A tyrosine, offering both an aromatic ring and a hydrogen-bonding hydroxyl, sits in a loop at this site on a DUF1059 domain-containing protein from Actinomycetota. The site also includes a phenylalanine, two methionines, a proline and several aspartates, and the binder is a 94-residue minibinder.

Target (possibly one domain of the protein): MSPDGDAPKELEFHYVLDCPCGTTLTGDTEDDIVDVSFAHLREKHPDMADDYERDHILFMARRVVKR

Starting design: SLLPVIYVDSPGQIARVIKRAAERRENVIILWEKDDDIPVRVRVVVSGSTIRLNFDIRAREEERENLKRAFRLMIRMLLRPEERIEASFRFRNQ

In silico complex, binder last:
């Protein structure tokens, strides 16, 4: 049986969010960056934390290939 | 009157230019340039303690409400609570 020609798992990526406050946040998955971002919001931006939703976090985040 | 134009390539840069303009009390136009297009234009006008932001955004109809909310949340994070922010949004078709 021939090996699979597609090995999409060779590349690894993670998520990066540059908060406007200057903090850079990272997460290995969408759930990770969302969790880290809410923790950051609760600690550093408590007046806004309850207004954010998952989709807002993912809009601000970008997917970056790990090296 | 003509305002300085600043080009950016990410949402975080929009936020940081707005914050700098507010701190320096400067009026500017921000153009988010992507793929030889300008999907977002922001006019920033600083007057007293009020920061006026006029967004002009290219977006599909179904995306508009979520984008407006995302930008409003970004703006609230940028500025100190004692500053008053007035944001307006105009959308262009894709």

The structures and binding effects here are a prediction model's educated guesses, and none has been measured. Each round mutates the best design so far, which I call the reference. The starting design is the first reference, and the model cannot place it on the target with confidence.

Round 1 makes D9E and N66M, and predicted binding is much stronger. The binder now has a credible pose, in which M66, on its helix 2, lies against target D55, H56 and F59, while E9, in a loop, only grazes target R62. A flexible, nonpolar methionine plausibly suits those rings better than asparagine does, though the two mutations are not tested apart. This becomes the reference.

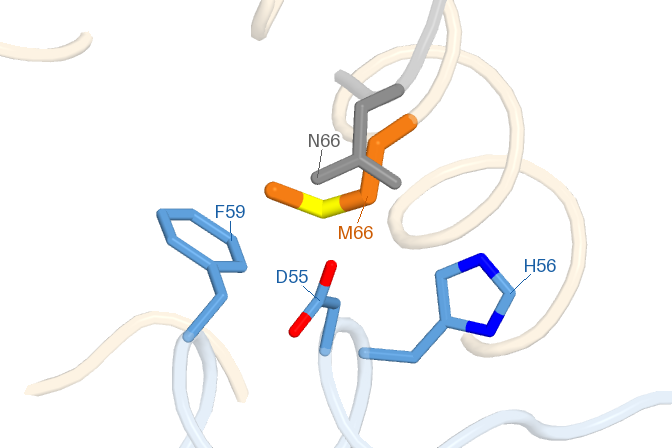
N66M near target D55, H56 and F59, with the old side chain in gray, the new one in orange and target residues in blue. Each close-up shows one of several predicted models, with close polar atoms joined by dashes; the text counts only contacts that most of the models share.

Round 2 tries Q13R and L67I: the modelled interaction gets stronger. On the binder's helix 1, Q13 hydrogen-bonds to target D18, and arginine turns that into a salt bridge, although it also comes near the like-charged target R62. I67 rests on target F59 just as leucine does. Binder R16 also shifts its hydrogen bonding from the backbone of target C19 to that of P20 and C21. Any of these could contribute, and both mutations carry forward.

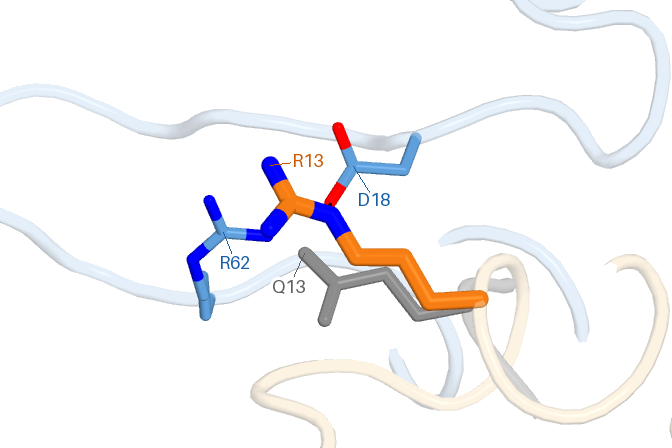
Q13R with target D18 and R62.

With R69E and L73G, round 3 is expected to be a much weaker binder. Both sit on helix 2. R69 pairs with target D51 and hydrogen-bonds to its backbone, and glutamate gives up both interactions, gaining a hydrogen bond to target H56. L73 packs among target M48, D51, Y52 and H56, whereas glycine hardly reaches M48 and Y52. Lost charge pairing, lost packing and glycine's poor helix propensity are all plausible costs. The reference stays.

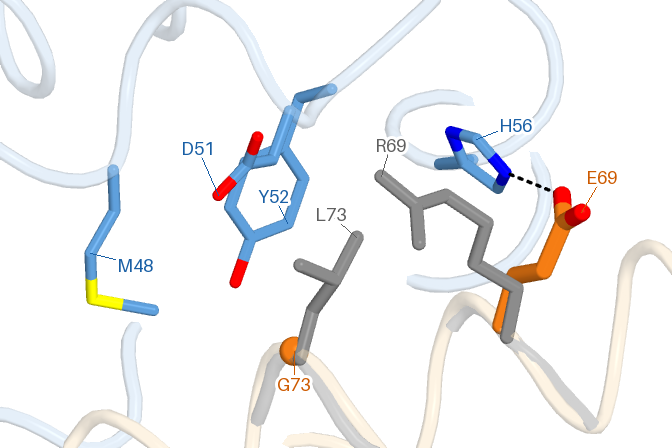
L73G and R69E with target M48, D51, Y52 and H56.

Round 4 brings R13N and M66S, and predicted binding is weaker, so neither is kept. N13 has no salt bridge to target D18 and scarcely meets it. S66 loses target F59 and only skims D55 and H56. Both replacements are short and polar, and probably leave these parts of the target less well covered.

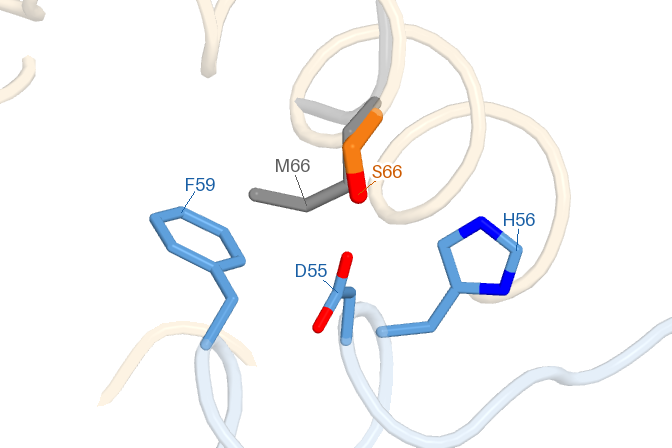
M66S with target D55, H56 and F59.

In round 5, S10Y and M77H, the modelled interaction gets weaker. Y10, in the loop before helix 1, keeps a hydrogen bond to target D18 and adds packing on target M60, A61 and R62, but binder R13 stops packing on D18. On helix 2, M77 fits among target C19, P20, H45, M48 and Y52. Histidine loses C19 and swaps packing on Y52 for a hydrogen bond. A rigid, polar ring may fill this spot less well than methionine, or the bulky tyrosine may disturb its neighbours. The pair is dropped.

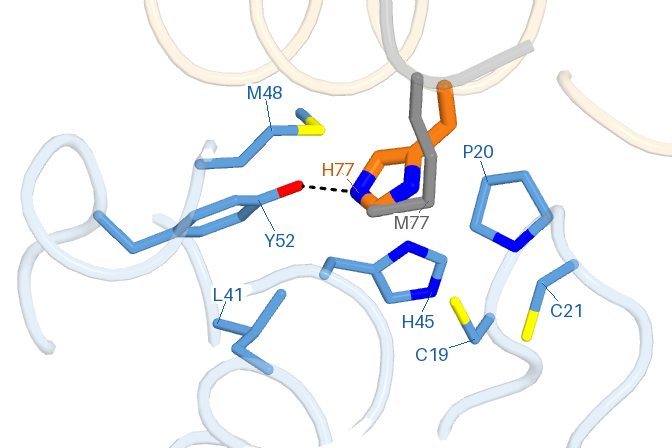
M77H with target C19, P20, C21, L41, H45, M48 and Y52.

Round 6 combines E9A, I67L and L73V. Predicted binding is much weaker, and with no reliable pose there are no new contacts to read. Alanine cannot make the salt bridge that E9 has with target R62 in the reference. Valine is shorter than leucine and may not reach far enough toward target M48 and Y52, while I67L undoes a round 2 mutation beside target F59. The blame cannot be divided, and the reference stands.

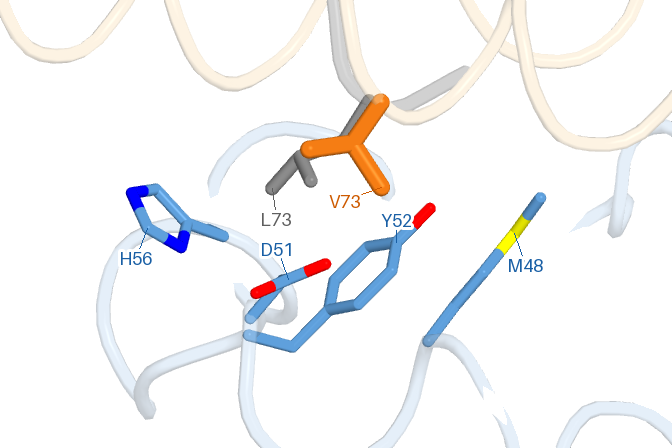
L73V with target M48, D51, Y52 and H56.

R16A, M66H and L78M come in round 7, giving what is expected to be a weaker binder. R16, on helix 1, lies over target P20 and G22 and hydrogen-bonds to that loop's backbone, but alanine makes no lasting contact. H66 keeps target D55 and loses H56 and F59. M78, on helix 2, only brushes target P20, which leucine packs against. Thinner coverage at all three positions is the likely cost, and none is kept.

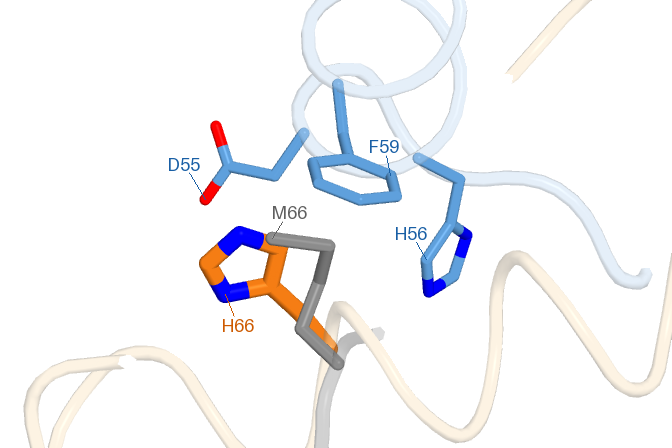
M66H with target D55, H56 and F59.

Round 8 changes helix 2 with A70L, M74N and L78I, and the modelled interaction gets stronger. A70 touches target H56 and F59, and the larger leucine also reaches Y52 and M60. N74 retains methionine's packing on target P20 and M60, and now both its side chain and its backbone hydrogen-bond to target Y52. I78 stays on P20. Binder R16 loses its hydrogen bonds to the target backbone, but fuller packing or a polar partner for the tyrosine may outweigh that. All three mutations enter the reference.

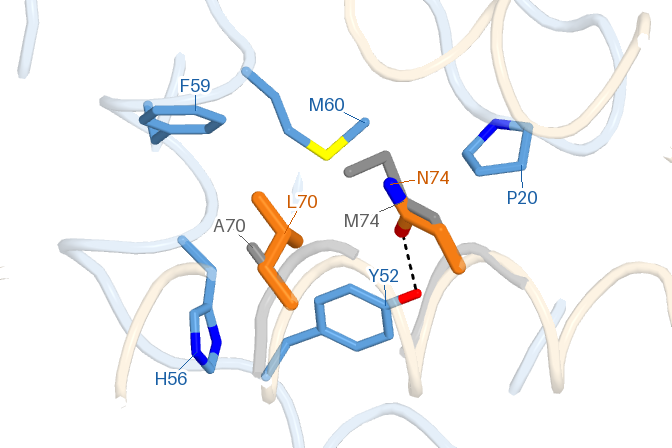
M74N and A70L with target P20, Y52, H56, F59 and M60.

Round 9 tests L73E and R76N, and predicted binding is much weaker. E73 still touches target M48, but loses Y52 and puts a negative charge beside target D51. R76, a helical turn away, packs on M48 and forms a salt bridge with D51, while asparagine has no steady contact. Adding an acid and removing a base next to an aspartate is likely a poor match. Both are discarded.

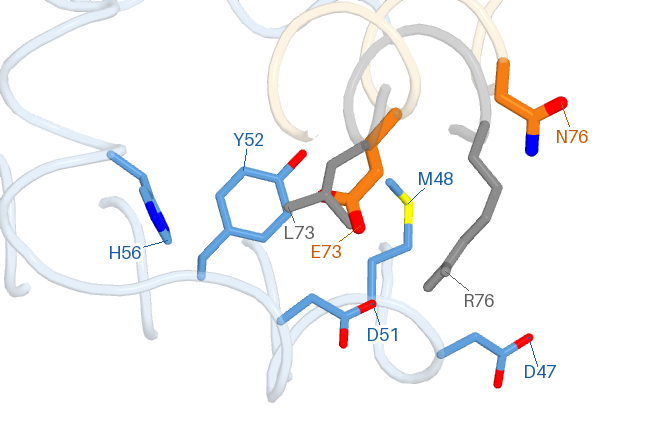
L73E and R76N with target D47, M48, D51, Y52 and H56.

For A15I and L73I in round 10, predicted binding is about the same. On helix 1, I15 sits against target P20 as alanine does. I73 keeps target D51 and Y52, though it loses packing on M48 and the backbone hydrogen bond to Y52. A nonpolar side chain of leucine's size seems adequate here. The reference does not change.

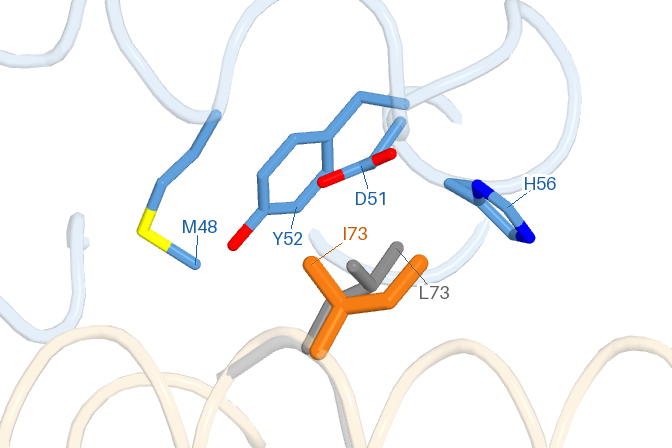
L73I with target M48, D51, Y52 and H56.

Round 11, R13Q with E61R, leaves the modelled interaction essentially unchanged and is not adopted. Q13 returns to a hydrogen bond with target D18 in place of the salt bridge, and binder R16 picks up contacts with target D18 and T24. Binder position 61, on helix 2, makes no steady contact with either charge. The salt bridge at 13 therefore looks dispensable, which cautions against crediting it for round 2.

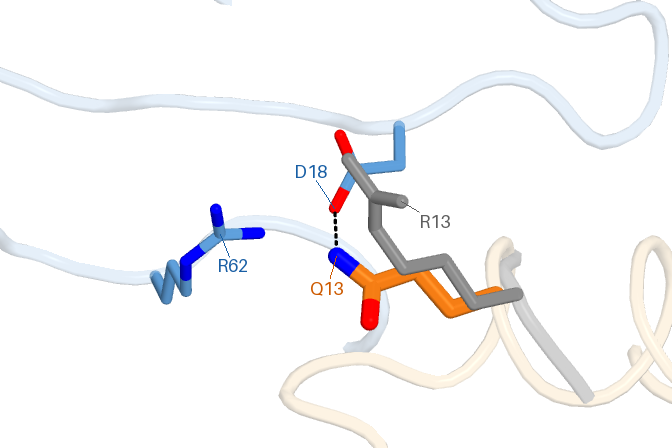
R13Q with target D18 and R62.

Round 12 introduces G12Q and F71L, and the result is expected to be a weaker binder. G12, on helix 1, only grazes the target. Glutamine packs on target P20 and M60 and hydrogen-bonds to the backbone of D18 and M60, but binder S10 loses its hydrogen bond to D18, and R13 loses its salt bridge and packing there. On helix 2, L71 no longer reaches target F59 as phenylalanine does. The added bulk at 12 may push its neighbours out of place. The reference is retained.

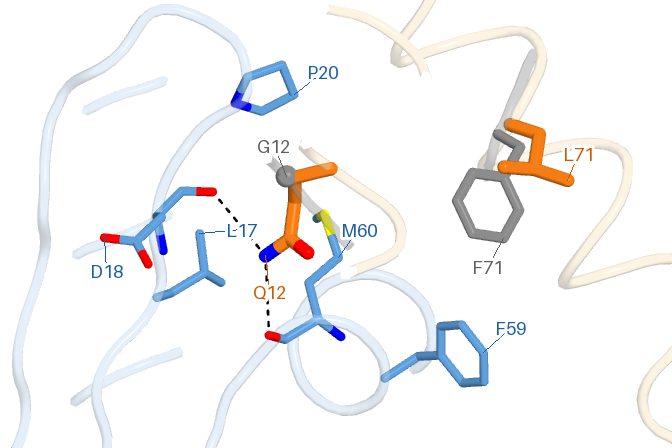
G12Q and F71L with target L17, D18, P20, F59 and M60.

Round 13 pairs R13E with R76F, and predicted binding holds about level. E13 still packs on target D18 despite their like charges, and F76 packs on target M48 without arginine's salt bridge to D51. The contacts do not explain why losing both salt bridges costs so little, though the ring's cover of M48 may compensate. Neither mutation carries forward.

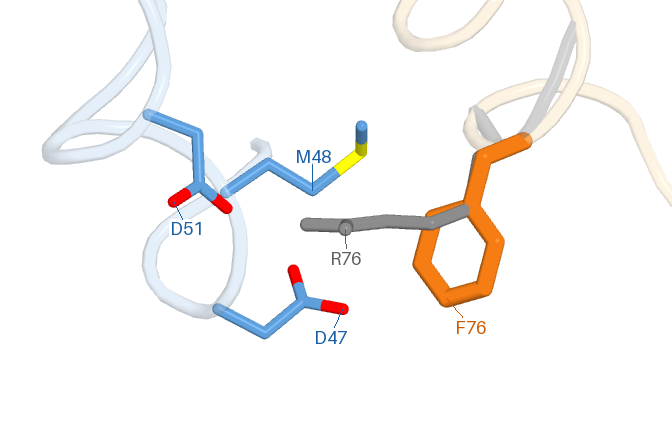
R76F with target D47, M48 and D51.

Round 14 applies I67K, N74D and R76L, and the modelled interaction gets much weaker. K67 still lies on target F59, but brings a charge to a nonpolar contact. D74 keeps target P20 and a side-chain hydrogen bond to Y52, yet loses M60 and the backbone hydrogen bond. L76 lacks the salt bridge to target D51 and hardly meets M48. The cost of shielding new charges from water may be a large part of this. All three are dropped.

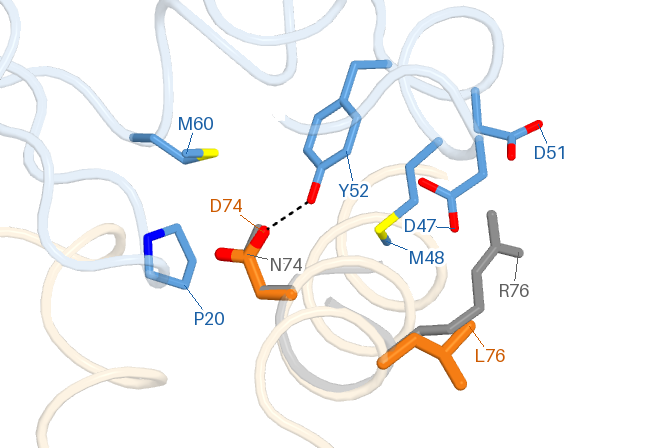
N74D and R76L with target P20, D47, M48, D51, Y52 and M60.

After R16E, L70Y and L73K in round 15, predicted binding is much weaker, and the model finds no trustworthy pose. Judging from the reference, tyrosine may crowd the space L70 occupies among target Y52, H56, F59 and M60. Lysine puts a charge where L73 packs on target M48 and Y52, and E16 reverses the charge over target P20 and G22. These effects cannot be separated, and the reference stays.

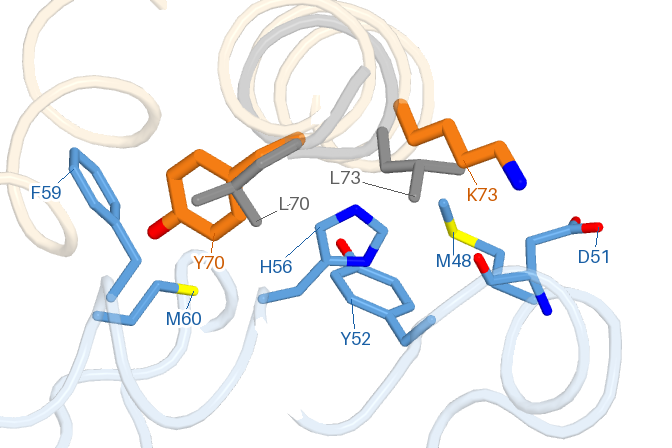
L73K and L70Y laid onto the reference pose, with target M48, D51, Y52, H56, F59 and M60.

Round 16 makes R16F, F71A and I78V, and is expected to bind about as well as the reference, which remains in place. F16 covers target P20 and G22 as arginine does and adds C21, while V78 keeps P20. A71 loses target F59 with no evident net cost. That suggests G12Q is the bigger problem in round 12, although gains here could mask a loss.

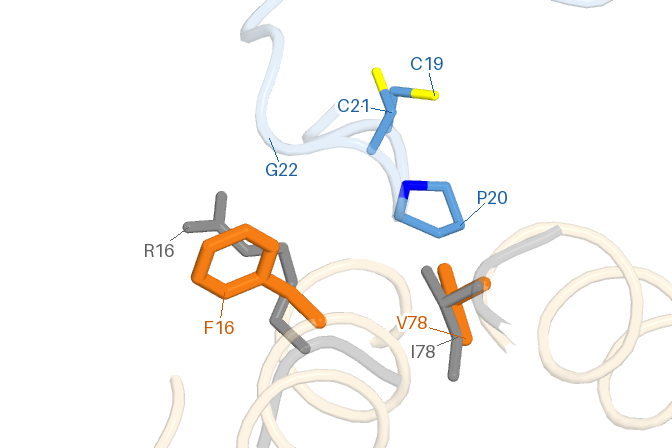
R16F and I78V with target C19, P20, C21 and G22.

M66L, L70A and I75L make up round 17, and the modelled interaction barely moves. L66 matches methionine's current contacts with target D55 and H56, and position 75 on helix 2 has no steady contact either way. A70 gives up target Y52 and M60, while binder R16 regains its hydrogen bonds to the target backbone and L73 regains H56. Leucine at 70 thus seems optional, which points to N74 in round 8 without proving it. The reference is unchanged.

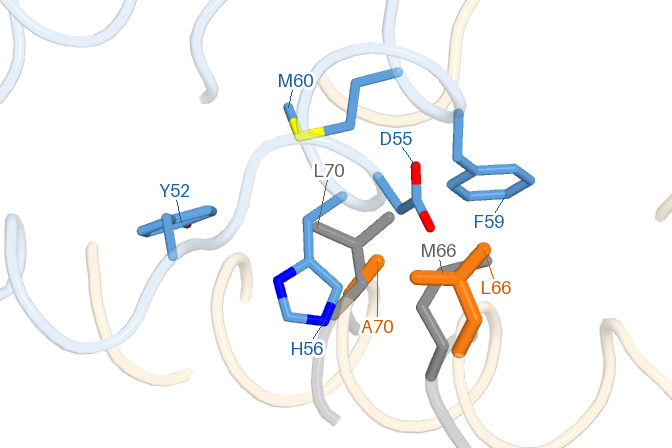
L70A and M66L with target Y52, D55, H56, F59 and M60.

Round 18 introduces R76P and A87P: predicted binding is much weaker, with no dependable pose. Proline removes the side chain that meets target M48 and D51. It also lacks a backbone NH, so it may distort helix 2 at position 76, or strand 5 at position 87, which has no steady target contact. Neither is kept.

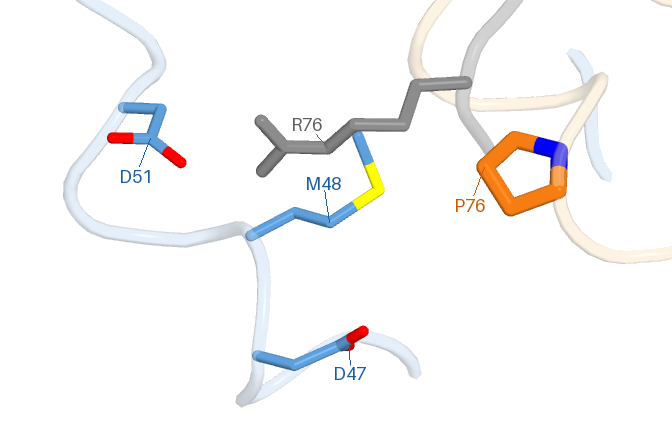
R76P laid onto the reference pose, with target D47, M48 and D51.

The best design overall is the one from round 8, carrying D9E, Q13R, N66M, L67I, A70L, M74N and L78I. Its interface is confidently modelled, and predicted binding is much stronger than for the starting design.

Final design: SLLPVIYVESPGRIARVIKRAAERRENVIILWEKDDDIPVRVRVVVSGSTIRLNFDIRAREEEREMIKRLFRLNIRMILRPEERIEASFRFRNQ

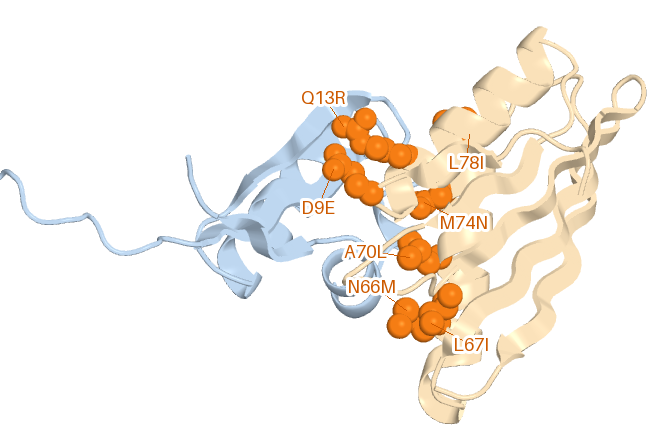
The whole final complex, with the target in pale blue, the binder in pale orange and side chains that differ from the start as orange spheres.

Since mutations always come in groups, what this target wants at any one position is an inference. The predictions favor an intact helix 2 laying a mostly nonpolar face across target P20, M48, Y52, H56, F59 and M60. On the binder, that means methionine or leucine at 66, isoleucine at 67, leucine or alanine at 70, leucine or isoleucine at 73, methionine at 77 and isoleucine or valine at 78. Within that face they favor a neutral asparagine at 74 to hydrogen-bond with target Y52. Beside it, arginine at 69 pairs with target D51, and arginine or phenylalanine at 76 covers target M48.

Around helix 1, the predictions favor E9 near target R62, small residues at 10 and 12, and a large side chain such as arginine or phenylalanine at 16 over target P20. Charge at 13 appears to matter little. They disfavor shrinking or charging position 73, serine or histidine at 66, charges at 67 and 74, acids next to target D51, and prolines in the binder's helix 2 or strand 5.